User: An arginine follows two glycines in a loop of my target, ureidoglycolate lyase from Acetobacteraceae. How does this nanobody meet that site?

Target: MRSISLRAEAATAENVAPFGTLMGPTAPAPVIRSPFYGDRVALRKPGRFVADDTLEFTVATLERRPLRVVWMERHFLHTQSFFPLGGRPFLMVLAPPGDGELPVLEEARALIFDGSAGLMLHLGTWHEFPLALVDATSLIIAIRRDTARDLQHVQGNEARGPDLDKKDIAARLGVTISVDL

Starting binder: EVQLVESGGGVVQPGRSLRLSCAASGFTFRDYYMHWVRQAPGKGLEWIGNIFFNVLTHYNPSLKSLVTISRDDSTNTLYLQMNSLRAEDTAIYYCARSLEVGFLVKGVGGLAYWGKGTLVTVSS

Computed backbone of the complex, before any changes:
Amino acid sequence: MRSISLRAEAATAENVAPFGTLMGPTAPAPVIRSPFYGDRVALRKPGRFVADDTLEFTVATLERRPLRVVWMERHFLHTQSFFPLGGRPFLMVLAPPGDGELPVLEEARALIFDGSAGLMLHLGTWHEFPLALVDATSLIIAIRRDTARDLQHVQGNEARGPDLDKKDIAARLGVTISVDL
Amino acid sequence: EVQLVESGGGVVQPGRSLRLSCAASGFTFRDYYMHWVRQAPGKGLEWIGNIFFNVLTHYNPSLKSLVTISRDDSTNTLYLQMNSLRAEDTAIYYCARSLEVGFLVKGVGGLAYWGKGTLVTVSS
Repeated sequence: MRSISLRAEAATAENVAPFGTLMGPTAPAPVIRSPFYGDRVALRKPGRFVADDTLEFTVATLERRPLRVVWMERHFLHTQSFFPLGGRPFLMVLAPPGDGELPVLEEARALIFDGSAGLMLHLGTWHEFPLALVDATSLIIAIRRDTARDLQHVQGNEARGPDLDKKDIAARLGVTISVDL
Repeated sequence: EVQLVESGGGVVQPGRSLRLSCAASGFTFRDYYMHWVRQAPGKGLEWIGNIFFNVLTHYNPSLKSLVTISRDDSTNTLYLQMNSLRAEDTAIYYCARSLEVGFLVKGVGGLAYWGKGTLVTVSS
């Protein structure tokens, strides 16, 4: 049984880029001025949400759990997005998209989002469900409707669907994965 | 009861460095954003920055190059490192805690608990 420990890092536009797009006031995109409101409105378009079907918005309320990674999941048909409510931090464990059936753990990162910005995943980005760093942390999650449904159907401690590949990474790779703050 | 006690102030010559400390007690230190704020003679409060889990730091943009905030959660201590001190850095320096666990505030609003401060005088 191999042990892997990921040192948590503050999320930035740069270190998020392999996994997705930082979605907030400092997003890496030019400011677009409103033709109606001038300088009173500044817009940024850092990325394009992609989906092939109906989205839904889930409000998740998270309690702290052990900073261990058992599952990672990826999506192929939508750029799942996570937006904090209430300014609380959340932790994402991420691995970049790849051609294999499993995440490349050497490329995995543990990133803390400070509550001022969200994350829009690239297609194929491996991720664990967000981890709360304080209890009662709320997120809005934009997720493809059928993918949310497929997550409810567990087979062999995993879940699958046309847009879902949720795997027990700890068991498949024979590792214990944890995050150090 | 929440207690915040700053130390490390004093008279220092321009160009020198100084590290301030803040000893915290009466709450779960690790769970809170901790802040440094200063007040120059005759001026208003100036937020310096904050820190959470010794990972997330935010700074007043005008001071970012001059200061470093750190913390040691094992000793419940907050630190402010100041370099290349100038006469205009003369101020009372306060340690402060946010009202709520893990709540990000970038400024002096919403800071519920304050220490008594430590005076730093930068003088030839």

Model: Every structure and binding effect here is computed, not measured. Numbering runs sequentially along each chain, without an antibody scheme.

In the binder's CDR3, the Val101 backbone hydrogen-bonds to that arginine, Arg88, while Phe103 rests on target Gly86. In CDR1, Asp31 forms a salt bridge with target Arg64. CDR2 supplies hydrophobic contacts through Phe52, Phe53, Val55 and Leu56, and its His58 hydrogen-bonds to target Asp114. This binder is our initial reference.

User: What does Val101Tyr/Phe103Trp do to the binder?

Model: It is predicted to bind worse. Tyr101 keeps valine's contacts and adds packing against target Arg88, but Trp103 only grazes target Gly86, where phenylalanine packs. Binder Arg30 also comes near target Arg64, a possible source of repulsion.

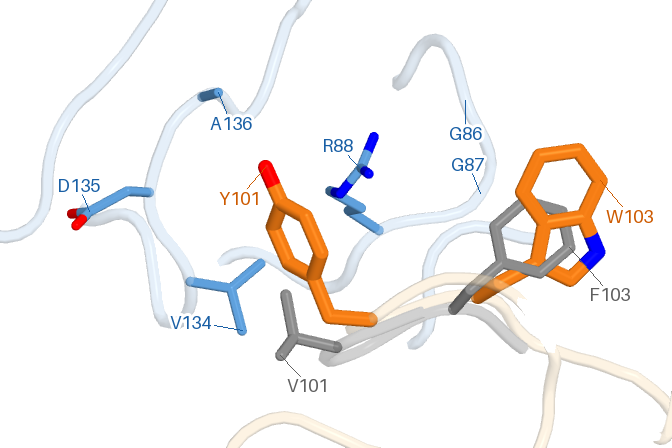
Val101Tyr/Phe103Trp, with old side chains gray, new ones orange, and target residues including Gly86, Arg88 and Val134 blue. Dashes in these pictures mark polar contacts in a single prediction; the text follows the consensus of the predictions, so the two can differ.

User: What about Arg30Met/Gly102Tyr?

Model: This pair is predicted to be very damaging. In the reference, Arg30 brushes target Leu181, and Gly102 lies lightly against the target's Arg88 loop and Val134. The new design has no reliable placement, so crowding by tyrosine is only a guess.

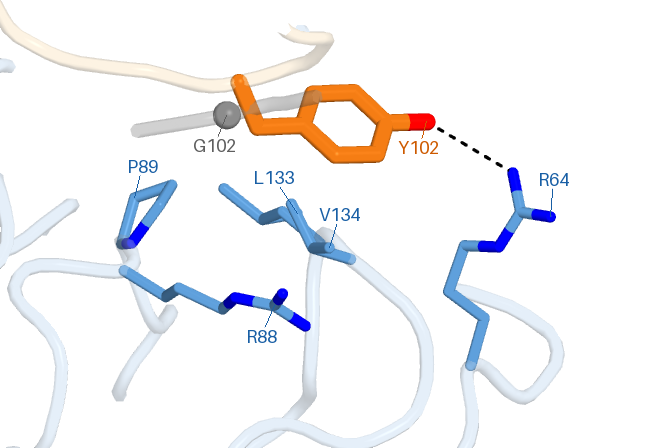
Gly102Tyr near target Arg88, Pro89 and Val134.

User: And His58Arg/Gly102Ser?

Model: It is expected to hurt greatly. It replaces the histidine bonded to target Asp114 and gives position 102 a small side chain. The binder's position becomes uncertain, and neither substitution can be blamed alone.

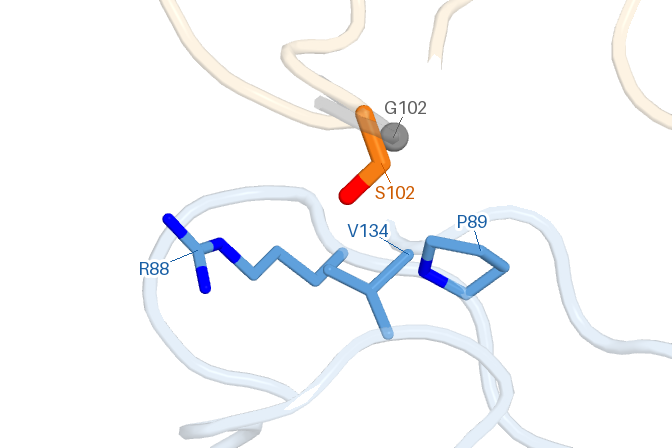
Gly102Ser beside target Arg88, Pro89 and Val134.

User: How does Asp31Gly/Val55Tyr fare?

Model: The design is predicted to bind far worse. Glycine cannot keep the salt bridge to target Arg64, and tyrosine may be too large for valine's place against target Glu9, Ala10 and Ile112. No dependable structure confirms this.

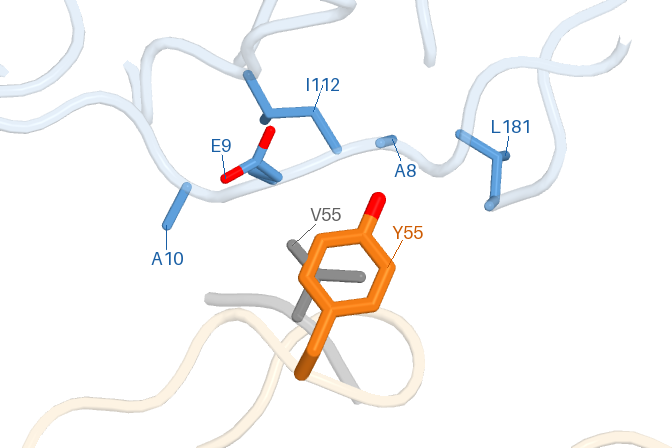
Val55Tyr with target Glu9, Ala10 and Ile112.

User: What happens with Val55Ile/Gly102Leu?

Model: It is predicted to destabilize the complex. Both substitutions add hydrophobic bulk, near target Ile112 and Pro89 respectively, but the new contacts are too uncertain to explain the loss.

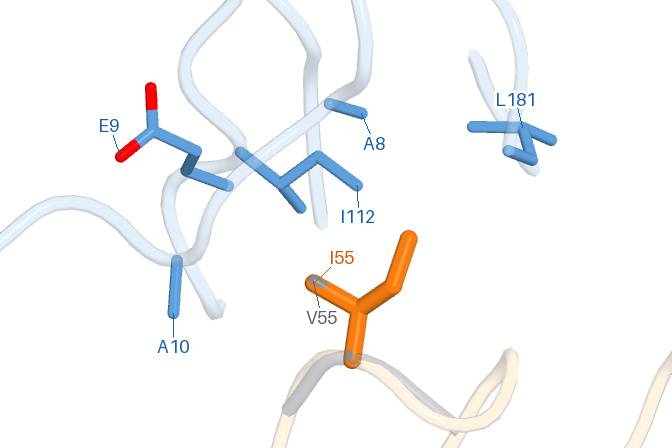
Val55Ile with target Glu9, Ala10 and Ile112.

User: And Phe53Leu/Gly102Glu?

Model: Together they are predicted to be severely damaging. They shrink the side chain lying on target Leu133 and Leu181 and put a charge where glycine sits. No trustworthy arrangement emerges, and the starting binder remains the reference.

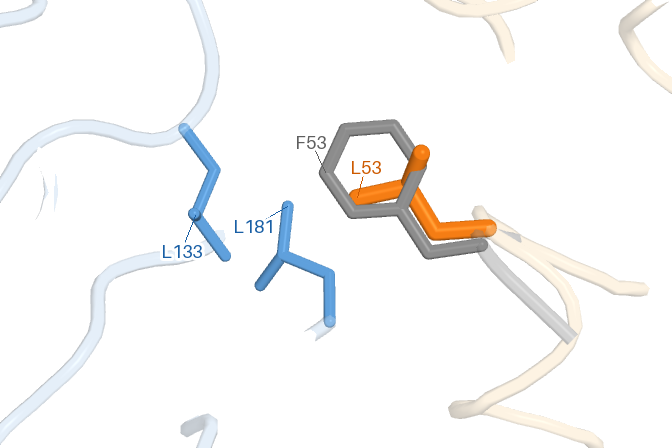
Phe53Leu beside target Leu133 and Leu181.

User: What does Thr57Ile/His58Tyr do?

Model: It is predicted to bind better and becomes the reference. Like histidine, Tyr58 hydrogen-bonds to target Asp114 and rests against it, while position 57 has no lasting contact either way. Binder Phe103 gains packing on target Gly87, and binder Val101 loses it on target Val134. The larger ring may fit better, but these contacts do not settle the cause.

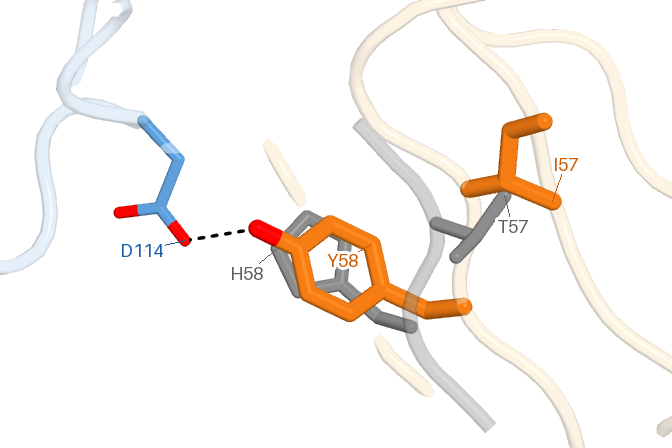
Thr57Ile/His58Tyr with target Asp114.

User: How about Tyr33Ala/Phe53Tyr?

Model: That is expected to hurt. Tyr53 keeps phenylalanine's packing and adds a hydrogen bond to the target's Leu133 backbone, and binder Val101 regains target Val134. Ala33, however, loses a faint contact with target Asp114. Perhaps the Tyr33 ring supports the binder's loops, since the contacts alone explain little.

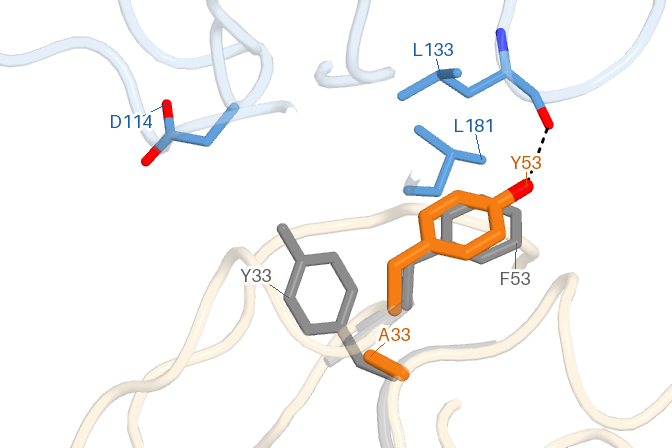
Tyr33Ala/Phe53Tyr with target Asp114, Leu133 and Leu181.

User: And Phe53Leu/Val101Pro?

Model: This pair is predicted to stabilize the complex, and both substitutions join the reference. Leu53 retains the contacts with target Leu133 and Leu181. Where Val101 only skims target Arg88, Pro101 hydrogen-bonds to it through its backbone and also meets target Val134. Proline's rigidity may hold CDR3 in a suitable shape.

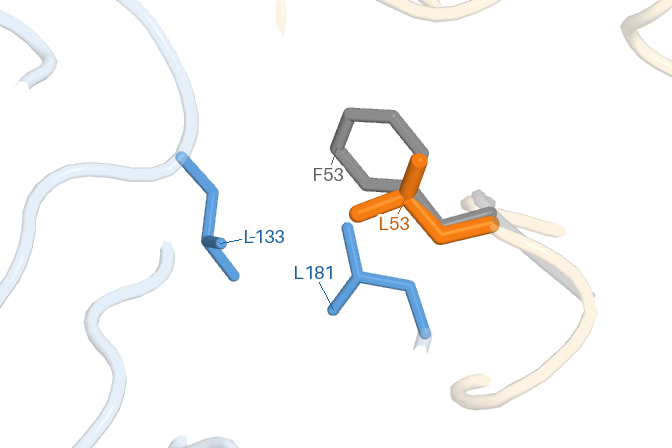
Phe53Leu beside target Leu133 and Leu181.

User: What comes of Gly102Ile/Phe103Thr?

Model: It is predicted to bind much worse. Ile102 presses on target Arg88, Pro89 and Val134, which glycine merely brushes, but Thr103 gives up target Gly86 and Gly87. The binder also loses its salt bridge to target Arg64 and some packing on target Leu133 and Leu181. Bulk at 102 may wedge the partners apart.

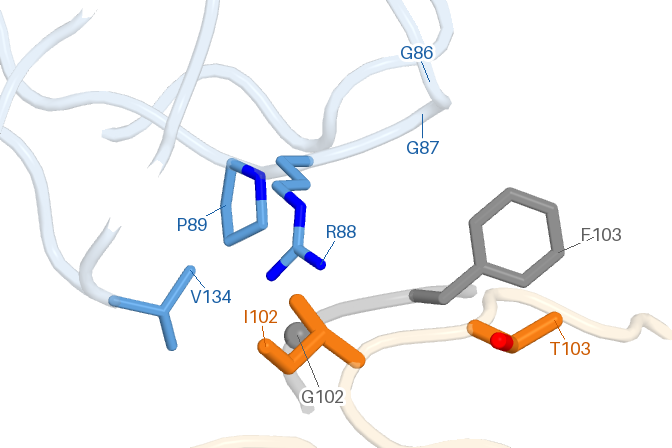
Gly102Ile/Phe103Thr with target Gly86 through Pro89 and Val134.

User: What about Asp31Val/Leu53Trp?

Model: These substitutions are predicted to be damaging. Val31 trades the salt bridge with target Arg64 for contact with target Val134. Trp53 keeps target Leu181 but loses Leu133, and binder Phe103 leaves target Gly86. Extra hydrophobic surface apparently fails to compensate.

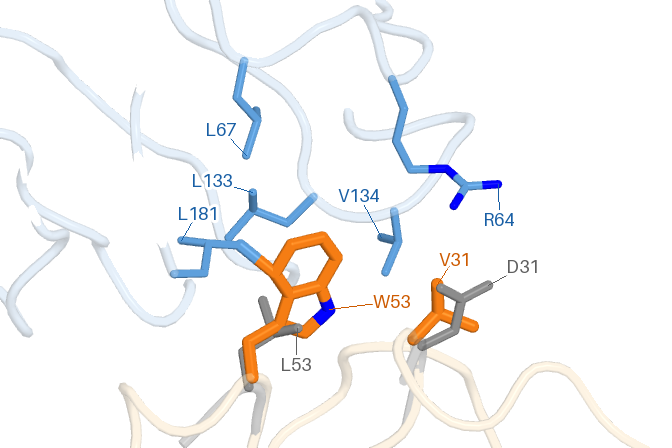
Asp31Val/Leu53Trp with target Arg64, Leu133, Val134 and Leu181.

User: And Pro101Asn/Leu104Arg?

Model: It is predicted to destabilize the complex greatly. Asn101 adds a hydrogen bond to target Arg88 but loses proline's packing on target Val134. Arg104 replaces leucine's packing on target Asp114 with a salt bridge. Meanwhile, binder Glu100 loses its salt bridge to target Arg88, and binder Phe103 slips off target Gly86. The new polar bonds may not repay these losses and the cost of shedding water.

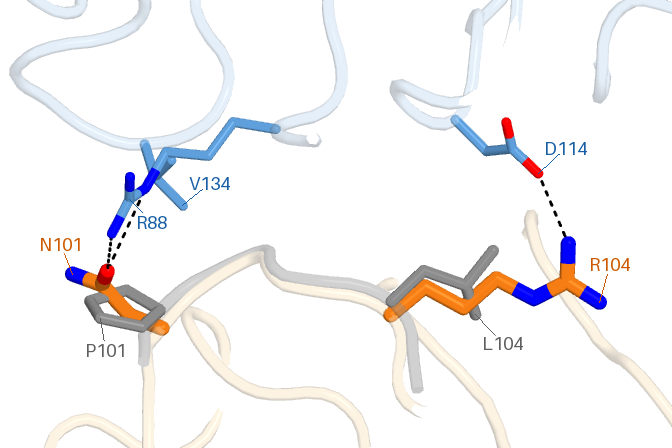
Pro101Asn/Leu104Arg with target Arg88, Asp114 and Val134.

User: How does Leu53Phe/Phe103Arg do?

Model: It is predicted to be tolerated, with about the same binding, so the reference stays. Phe53 covers the same target leucines as Leu53. Arg103 exchanges packing on the target glycines for a hydrogen bond to the Gly86 backbone, while binder Pro101 loses target Val134. Gains and losses may cancel.

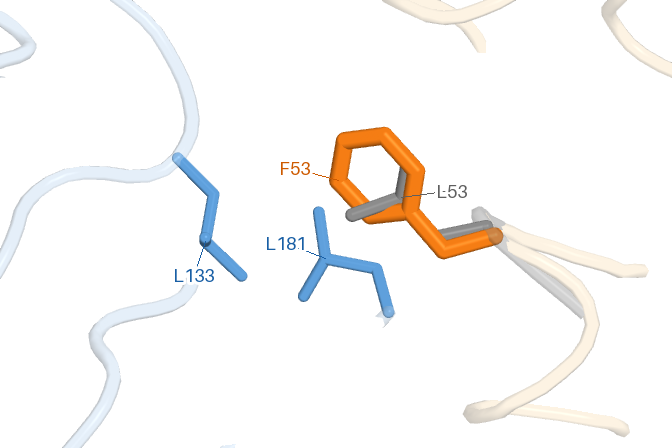
Leu53Phe beside target Leu133 and Leu181.

User: What about Leu99Ala/Phe103Leu?

Model: This design is predicted to be advantageous and becomes the reference. Position 103 shifts from target Gly86 and Gly87 to Gly87 and Arg88, where leucine may suit the arginine's hydrocarbon stem. Neither residue at 99 holds a target contact, though alanine could contribute through loop shape.

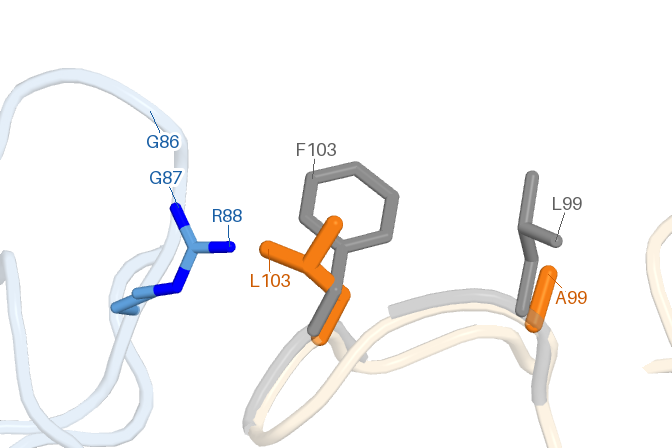
Leu99Ala/Phe103Leu with target Gly86, Gly87 and Arg88.

User: And Val55Tyr/Gly102Trp?

Model: It is expected to hurt badly. Large rings replace a valine nestled against target Ala8, Glu9, Ala10 and Ile112 and a glycine beside the target's Arg88 loop. Crowding is plausible, but the binder cannot be placed with confidence.

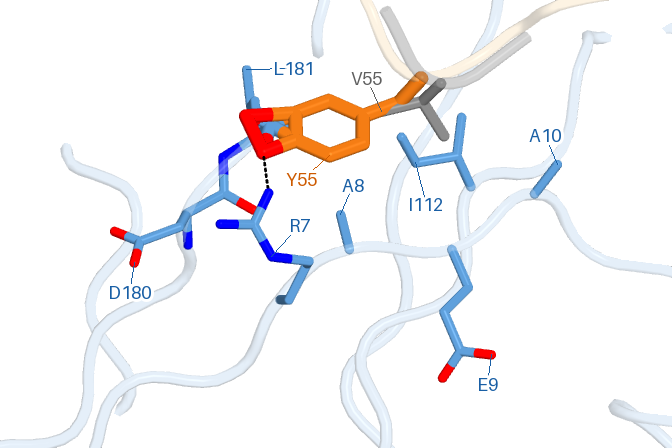
Val55Tyr with target Ala8, Glu9, Ala10 and Ile112.

User: What does Pro101Glu/Leu104Val do?

Model: The result is predicted to bind worse. Glu101 preserves proline's contacts without forming a salt bridge to target Arg88, and Val104, like leucine in this reference, hardly reaches target Asp114. Binder Phe52 loses target Val134, possibly because the neighboring CDR3 changes shape.

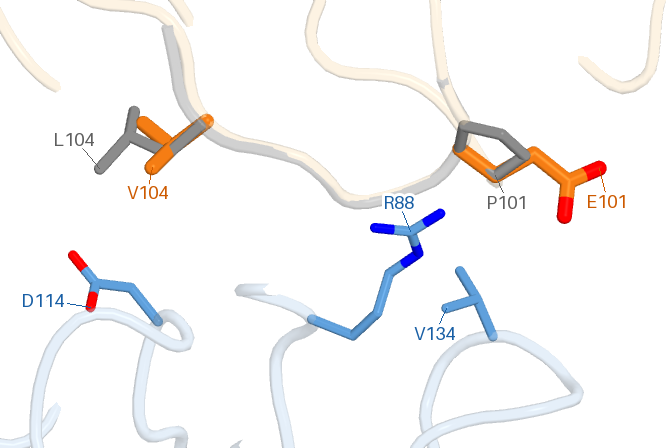
Pro101Glu/Leu104Val with target Arg88, Asp114 and Val134.

User: How about Asp31Tyr/Val55Tyr?

Model: It is predicted to be highly damaging. Tyr31 replaces the salt bridge to target Arg64 with a hydrogen bond and packing. Tyr55 leaves target Glu9 and Ala10 and reaches Leu181, while binder Leu53 loses both target leucines. The ring at 55 may displace its neighbor.

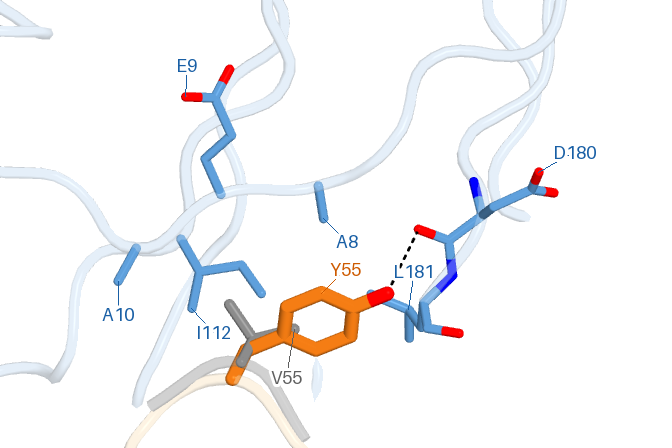
Val55Tyr with target Ala8, Ile112 and Leu181.

User: And Asp31Tyr/Pro101Ile?

Model: This pair is predicted to destabilize the complex. Tyr31 again hydrogen-bonds to target Arg64 in place of the salt bridge, while Ile101 reproduces proline's contacts. Lost charge pairing, lost rigidity or both could be responsible.

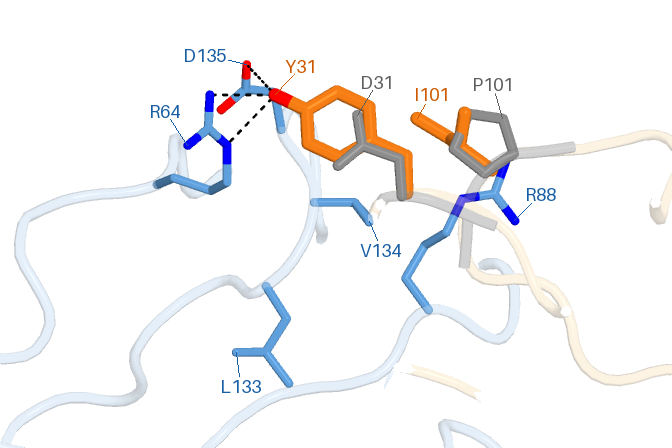
Asp31Tyr/Pro101Ile with target Arg64, Arg88 and Val134.

User: Which design is best overall, and what does this target want?

Model: The best carries Phe53Leu/Thr57Ile/His58Tyr/Leu99Ala/Val101Pro/Phe103Leu. It is predicted to bind far better than the start, with a confidently modelled interface.

Final binder: EVQLVESGGGVVQPGRSLRLSCAASGFTFRDYYMHWVRQAPGKGLEWIGNIFLNVLIYYNPSLKSLVTISRDDSTNTLYLQMNSLRAEDTAIYYCARSAEPGLLVKGVGGLAYWGKGTLVTVSS

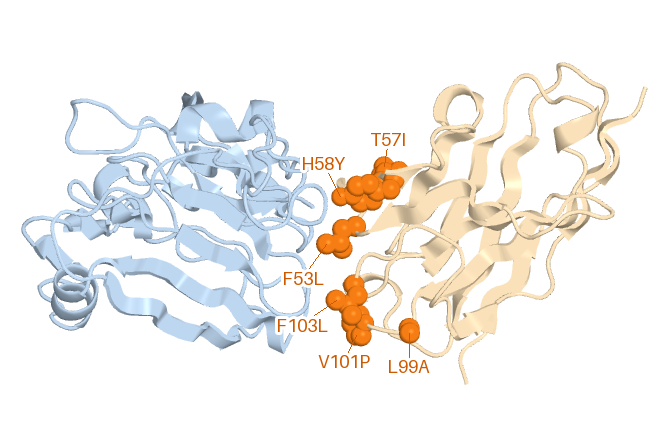
The final complex, with the target pale blue, the binder pale orange and substituted side chains as orange spheres.

The predictions favor a hydrophobic CDR2: Phe52 on target Pro89, Leu133 and Val134, leucine or phenylalanine at 53 on target Leu133 and Leu181, and Val55 and Leu56 on target Ala10 and Ile112. The preferred polar partners are a negative Asp31 for target Arg64 and a hydrogen-bonding Tyr58 for target Asp114. Along the target's Arg88 loop, they favor a CDR3 with rigid Pro101, tiny Gly102 and aliphatic Leu103.

They disfavor replacing Gly102, putting tyrosine at 55 or removing the charge at 31, though substitutions come in pairs, so each preference is an inference. An added hydrogen bond or salt bridge is not necessarily expected to help when existing packing is lost with it.